# Minibinder mutations at the surface of an HPF/RaiA family protein

The target was an HPF/RaiA family ribosome-associated protein from a Planctomycetota bacterium, possibly a single domain of it.

Target sequence: MHIQFNTDSSIEGRDTLFASFRPDIEKTLERFSEHLTRLEIHVSDVNGDKKADDDVHCTLEARREGKKPNVVTNQAANPRQAVLGAVDKLKRSLESDLGRERDKARR

Starting binder sequence: DEEEEEEDEEDELELLEYLFDEDDEDFLRIYFRRLAYYFKRFVDAAKNGDPEEARYFLKIFINEIENFRESIRDIRKYRRKELLKRLKQ

Folding the sequences together gives this model.
Amino acid sequence: MHIQFNTDSSIEGRDTLFASFRPDIEKTLERFSEHLTRLEIHVSDVNGDKKADDDVHCTLEARREGKKPNVVTNQAANPRQAVLGAVDKLKRSLESDLGRERDKARR
Amino acid sequence: DEEEEEEDEEDELELLEYLFDEDDEDFLRIYFRRLAYYFKRFVDAAKNGDPEEARYFLKIFINEIENFRESIRDIRKYRRKELLKRLKQ
Repeated sequence: MHIQFNTDSSIEGRDTLFASFRPDIEKTLERFSEHLTRLEIHVSDVNGDKKADDDVHCTLEARREGKKPNVVTNQAANPRQAVLGAVDKLKRSLESDLGRERDKARR
Repeated sequence: DEEEEEEDEEDELELLEYLFDEDDEDFLRIYFRRLAYYFKRFVDAAKNGDPEEARYFLKIFINEIENFRESIRDIRKYRRKELLKRLKQ
């Protein structure tokens, strides 16, 4: 599984930030790794100059060969929380899609 | 696989109709919103005289376009395979 990490310039330490949550991402998505060809992570601070609202946005786009990408979004107070919450949403989205596809194949 | 190359316009229109159903509309909306964001960040960096930041967002913007094109090609391939399966049942 190839992971692309993209963030805006207002989030310092891009490589250190990714390294800090890469193991958790890989562990959470480990059982889907044979299905995933690419994971795109997009983190942005929508309210960069605003009050301390939960406005760090994370979008995950997971691509399986020959399938529509699974796309999820999450907002949180900081990049780690935004990413890890999005990973949990992605896990559930993949579980749902794979379950439907398995049920279709049995018919 | 002789069918893949010259009829791409019809296949693209059919694919767009497929992508615009309720479940897929969020993907397109999120994708184009993301493109617009990175382009705006590129323009802002260029206006501020920060060429390294401008290059960074431009690279992301270009890579996102290629990722989308790859996804569209894979989806077209998948839909053709599914149609062939239905014809064989």

All structures and binding effects described here, however plausible, were computed rather than measured.

## The target's strands near H42 and R63

Round 1 changed the starting binder by two mutations in helix 3, S to A at position 71 and K to E at position 85. S71 had grazed target R38, E61, R63 and P69, and K85 had no lasting contact. Predicted affinity rose, and this variant became the current lead. A71 brushed target R63 and P69, E85 stayed unengaged, and binder Y18 gained backbone hydrogen bonds with target K68. Alanine may have helped by favoring the helix, but the two mutations were not tested separately.

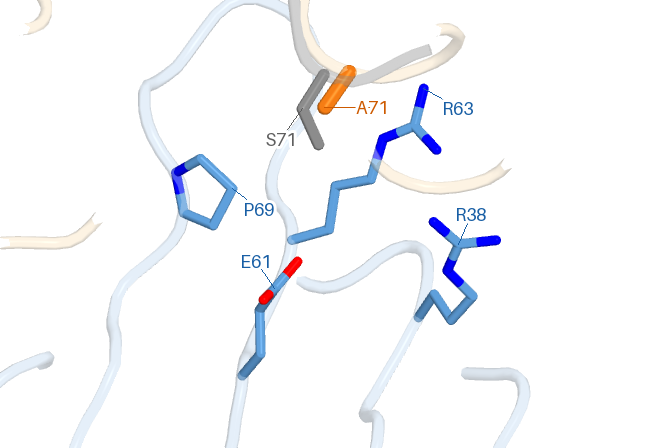
S to A at binder position 71 near target R38, E61, R63 and P69, with the old side chain gray, the new one orange and target residues blue. Each close-up shows one of several predicted models, with close polar atoms joined by dashes; the description keeps to bonds found in a majority of the models.

Round 2 introduced R to G at position 34 and Y to Q at position 38, both in helix 2. Each original residue had lain against target H42 and hydrogen-bonded to it, and R34 also formed a salt bridge with target E61. Predicted affinity fell sharply, and no reliable binding arrangement emerged. Stripping the cover from H42 probably contributed, as may glycine's tendency to loosen helices.

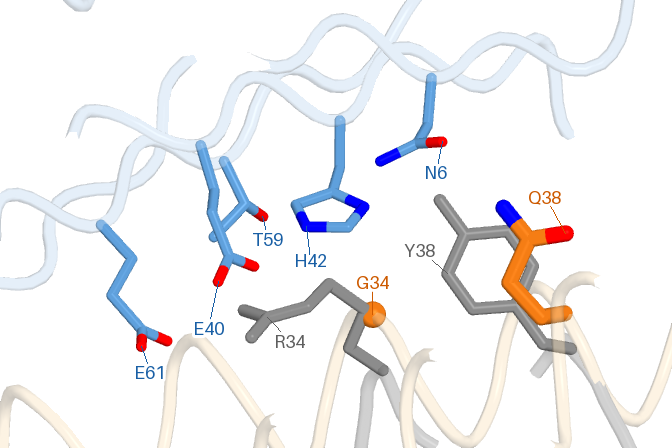
R to G at position 34 and Y to Q at position 38, overlaid on the earlier design's pose, with target N6, E40, H42, T59 and E61.

In round 3, E to I at position 25 accompanied E to T at position 64. Binder E25 had skimmed target V71 and T73, while E64 rested on target H42 near the like-charged E40. The result was a steep fall in predicted affinity. The complex could not be modelled with confidence, so any relief of charge repulsion evidently did not compensate. Both replacements are beta-branched and may have suited the helix poorly.

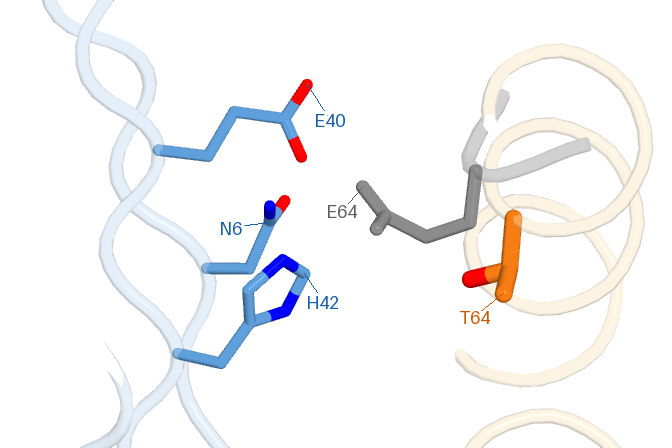
E to T at position 64, with target N6, E40 and H42.

## The target's D8 and K68 loops

Round 4 combined E to M at position 25, the peripheral site by target V71 and T73, with Y to K at position 37. Binder Y37 had hydrogen-bonded to target D8 and leaned on S44. Predicted affinity fell far below that of the current lead. K37 formed a salt bridge with D8, but M25 found no stable partner, the binder shifted, and its Y18 lost hold of target K68. The new charge pair apparently could not offset these changes.

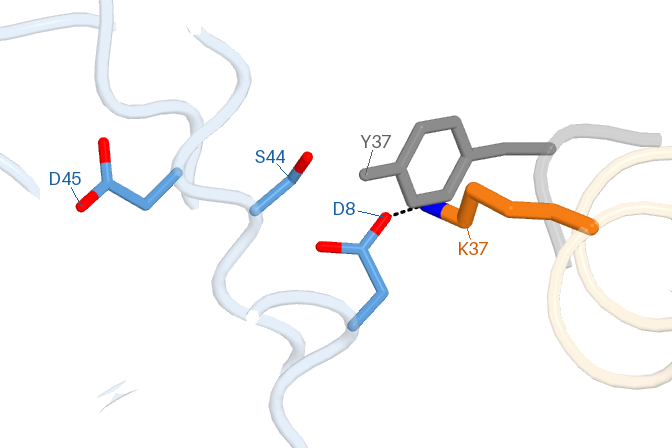
Y to K at position 37, with target D8, S44 and D45.

The mutations in round 5 were Y to F at position 37 and I to V at position 75. Binder Y37 had contacted target D8 and S44, and I75 had lain against target K67. Predicted affinity fell. F37 still touched D8 and S44 and V75 still reached K67, but phenylalanine lacks the hydroxyl that bonded to D8. That loss was a plausible cause, although binder Y18 also gave up a backbone hydrogen bond to target K68.

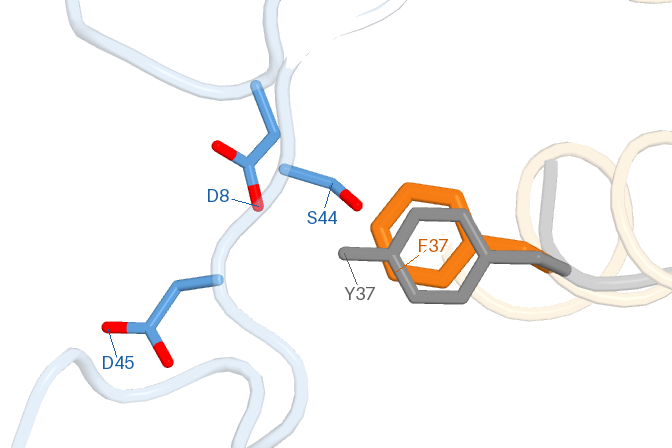
Y to F at position 37, beside target D8, S44 and D45.

Round 6 paired E to L at position 25 with E to T at position 70. Unlike the lightly engaged E25, binder E70 had formed salt bridges with target R38 and R63. A large fall in predicted affinity followed, with no dependable placement of the binder. Removing the acid between these arginines was a likely reason. However, every variant with a hydrophobic residue at position 25 had fared badly, so that site may have shared the cost.

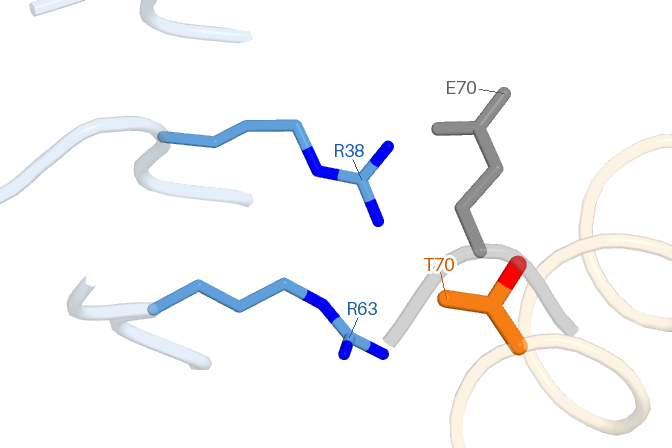
E to T at position 70, with target R38 and R63.

Round 7 tested E to S at position 64 and I to F at position 75, where the binder had rested on target H42 and K67, respectively. Predicted affinity fell substantially. The short S64 scarcely reached H42, F75 settled on target K68 instead, and binder Y18 and F27 lost contacts with that lysine. Thinner coverage of H42 and a disturbed fit at the loop could each have contributed.

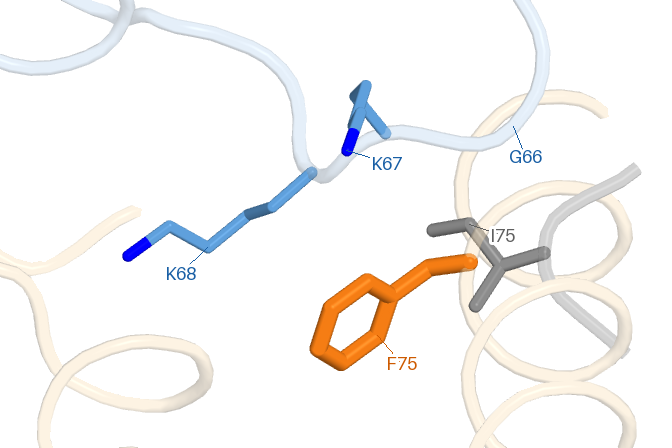
I to F at position 75, with target G66, K67 and K68.

Round 8 made two mutations in helix 2, F to T at position 27 and Y to H at position 37. Binder F27 had spread across target K68, P69 and V71, and Y37 had contacted target D8 and S44. Predicted affinity rose, and both mutations entered the current lead. T27 kept only V71, while H37 lay against D8 and preserved the hydrogen bond. The binder shifted, releasing its Y18 from K68 and bringing its Y31 onto target P69 and into a hydrogen bond with E61. The smaller side chains may have allowed this reseating.

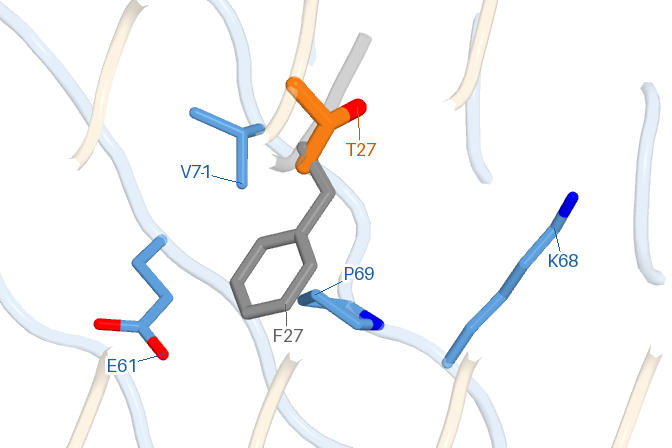
F to T at position 27, with target E61, K68, P69 and V71.

## Binder helix 3 and its neighbors across the sheet

Round 9 applied F to I at position 57 and I to E at position 60. These binder residues had pressed against target D8 and N6, respectively. Predicted affinity fell markedly. I57 had no persistent contact, E60 only grazed N6, and binder E64 lost its hydrogen bond to target H42. The pair probably weakened packing while adding negative charge near an already acidic patch.

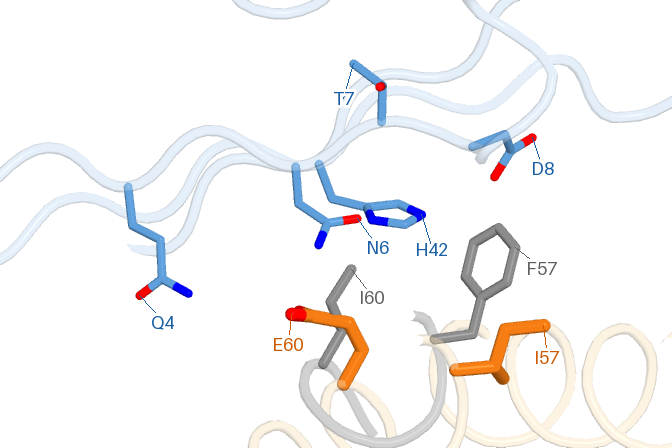
I to E at position 60 and F to I at position 57, with target Q4, N6, T7, D8 and H42.

Round 10 brought together D to N at position 24 and E to I at position 64. Binder D24 had formed a salt bridge with target K68, and E64 now hydrogen-bonded to target H42 despite lying near E40 and E61. Again, predicted affinity fell by a wide margin. N24 and I64 still touched K68 and H42, but the salt bridge and hydrogen bond were gone, suggesting that contact alone did not replace the polar interactions.

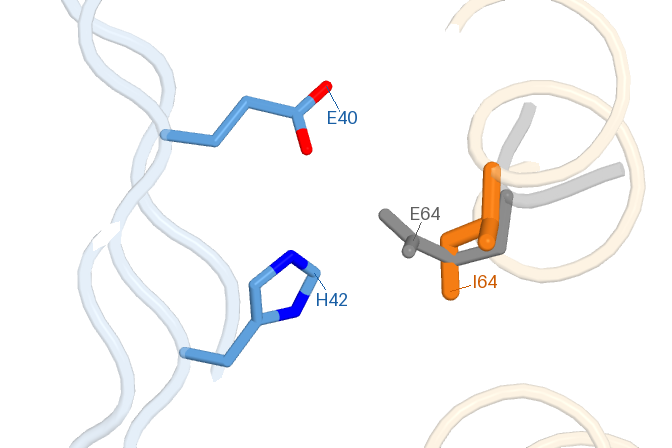
E to I at position 64, with target E40 and H42.

In round 11, H to F at position 37 was combined with E to D at position 70. Binder H37 had hydrogen-bonded to target D8, and E70 had bridged target R38 and R63. The variant showed a fall in predicted affinity. F37 lay on D8 and S44 without a hydrogen bond, and D70 only just reached R63. Aspartate kept the charge but was probably too short to engage the arginines.

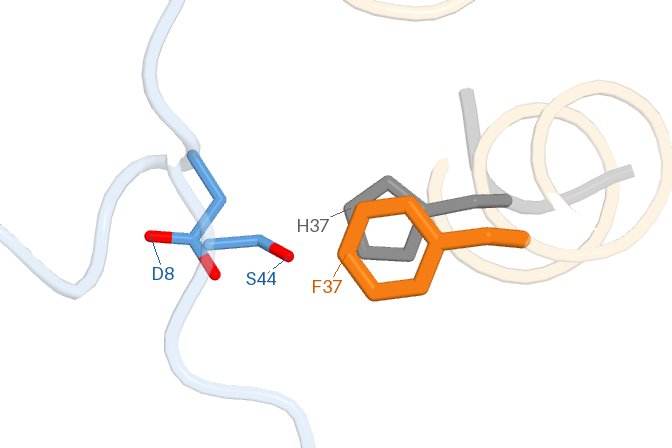
H to F at position 37, with target D8 and S44.

Round 12 tested E to S at position 64 with D to E at position 74. Binder E64 had bonded to target H42, while D74 formed a salt bridge with target R63 and rested on K67. Predicted affinity fell heavily. S64 made no lasting contact, and E74 skimmed the target loop from G66 to P69 without the salt bridge. As in round 7, serine appeared too short to hold H42.

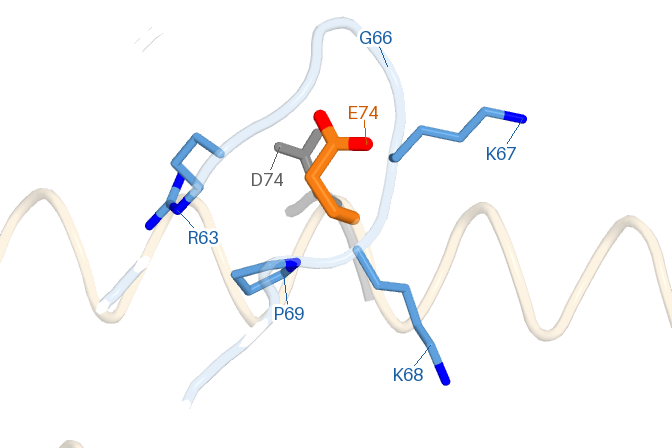
D to E at position 74, with target R63, G66, K67, K68 and P69.

Round 13 joined H to F at position 37 and D to E at position 74, altering the binder's partners for target D8 and R63. The fall in predicted affinity was large, and the binder's position was left uncertain. Disturbing both ends of the interface at once may have been responsible, but there were no reliable contacts to confirm this.

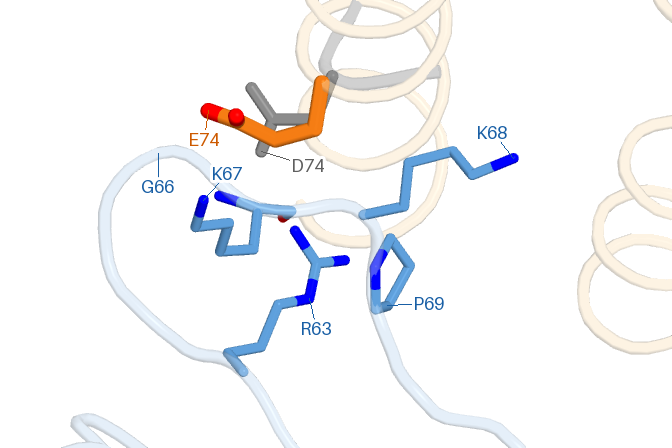
The mutation D to E at position 74, near target R63 and the loop from G66 to P69.

Round 14 comprised I to E at position 60 and D to S at position 74. Binder I60 had lain against target N6, and D74 had engaged target R63 and K67. Predicted affinity fell considerably. E60 still contacted N6, but S74 only brushed R63, K67 and P69, and binder E64 came away from target H42. The H42 hydrogen bond had also vanished in round 9, hinting that an acid at position 60 unsettled the nearby E64.

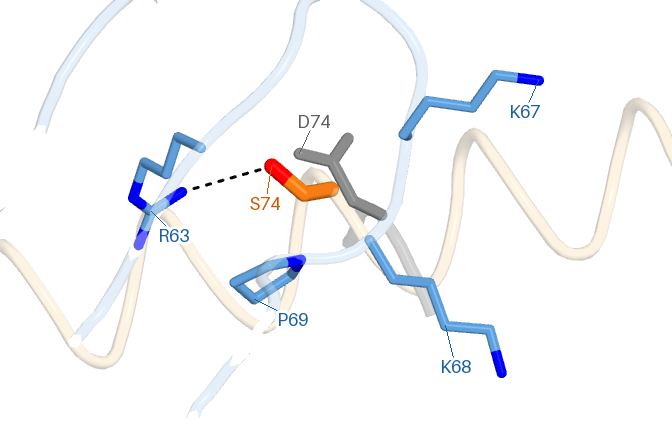
D to S at position 74, with target R63, K67, K68 and P69.

## The paired helices over H42, D8 and P69

Round 15 introduced R to L at position 34 and E to R at position 53. In the current lead, R34 rested on target H42 and T59 without its earlier salt bridge, and E53 had no regular partner. Predicted affinity rose, making this variant the current lead. L34 kept both contacts, and R53 hydrogen-bonded to the backbone of target D8. Leucine probably supplied the packing without the cost of burying a charge, and arginine suited the acidic loop, though their shares could not be separated.

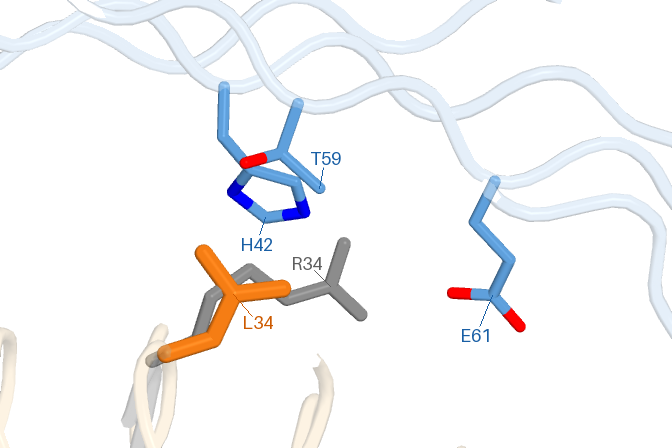
R to L at position 34, with target H42, T59 and E61.

Round 16 paired R to K at position 41 with D to E at position 74. These binder residues had formed salt bridges with target D8 and R63, respectively. Predicted affinity was essentially unchanged, and the current lead was kept. K41 still touched D8 and E74 lay on target G66 and K67, but neither kept its salt bridge. Those bridges thus seemed dispensable in this background, and E74 may not have been the main problem in rounds 12 and 13.

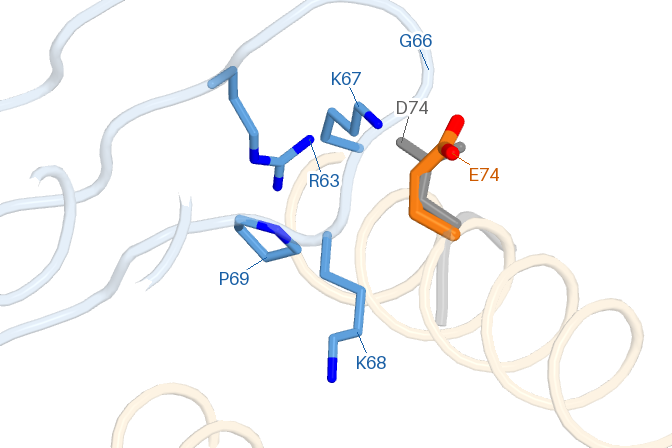
D to E at position 74, alongside target R63, G66, K67, K68 and P69.

Round 17 examined I to Y at position 30 and Y to F at position 38. Binder I30 had sat on target V71 and T73, and Y38 had hydrogen-bonded to target H42. Predicted affinity fell steeply, leaving no trustworthy model of the complex. Tyrosine may have been too bulky at position 30, and F38 lacked the hydroxyl needed for the bond to H42.

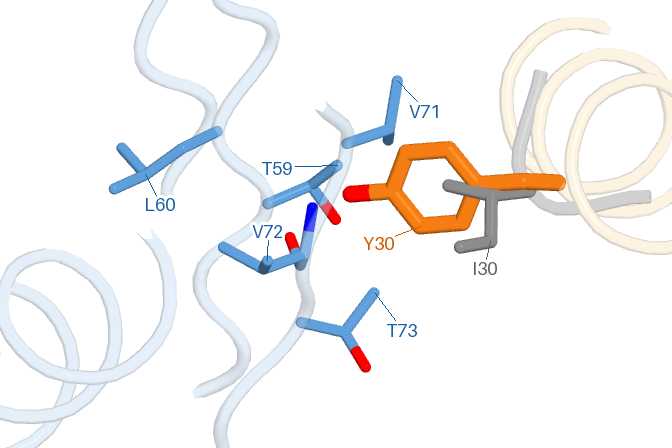
I to Y at position 30, overlaid on the earlier design's pose, with target T59, L60, V71, V72 and T73.

Round 18 made the mutations A to I at position 71 and Y to Q at position 78, where the binder had lain against target P69 and K68, respectively. These produced a large fall in predicted affinity. Both replacements kept their partners, but binder Y31 lost target P69, and D24 and H37 lost packing on target K68 and D8. The larger I71 may have crowded the interface, and glutamine offered lysine less surface than an aromatic ring.

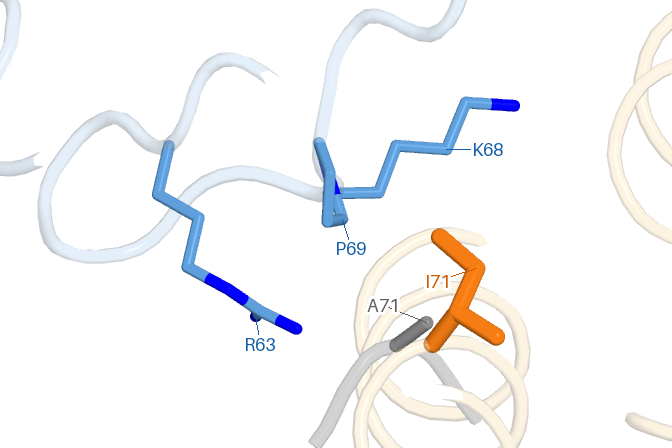
A to I at position 71, with target R63, K68 and P69.

## The interface as a whole

The best design came from round 15, with a confidently modelled interface and predicted affinity far above that of the starting binder. It carried T27, L34, H37, R53, A71 and E85. In this complex, binder E82 and E85 also formed salt bridges with target K104.

Final binder sequence: DEEEEEEDEEDELELLEYLFDEDDEDTLRIYFRLLAHYFKRFVDAAKNGDPERARYFLKIFINEIENFREAIRDIRKYRRKELLERLKQ

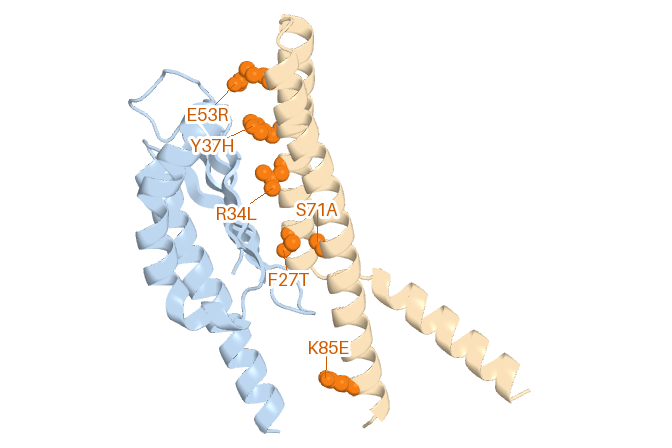
The final complex, with the target pale blue, the binder pale orange and side chains that differ from the start as orange spheres.

Because mutations came in pairs, preferences at single positions remained inferences. At the target's D8 loop, the predictions favored a hydrogen-bonding ring at binder position 37, aromatic packing from F57, and positive charge at positions 41 and 53. Around target H42, they favored leucine at position 34 and hydrogen bonds from binder Y38 and E64, with the hydrophobic I60 against target N6.

Target R38 and R63 were best matched by the reach of glutamate at binder position 70, with either acid tolerated at position 74. Along target K67 to T73, the predictions favored an acid at binder position 24, compact residues at 27 and 71, isoleucine at 30 and 75, and tyrosine at 31 and 78.

The predictions disfavored variants with hydrophobic residues at binder position 25, glycine at 34, phenylalanine or lysine at 37, glutamate at 60, or added bulk at 30, 71 or 75. They also disfavored every variant that replaced Y38, E64 or E70, even though E64 lay close to the target's own glutamates.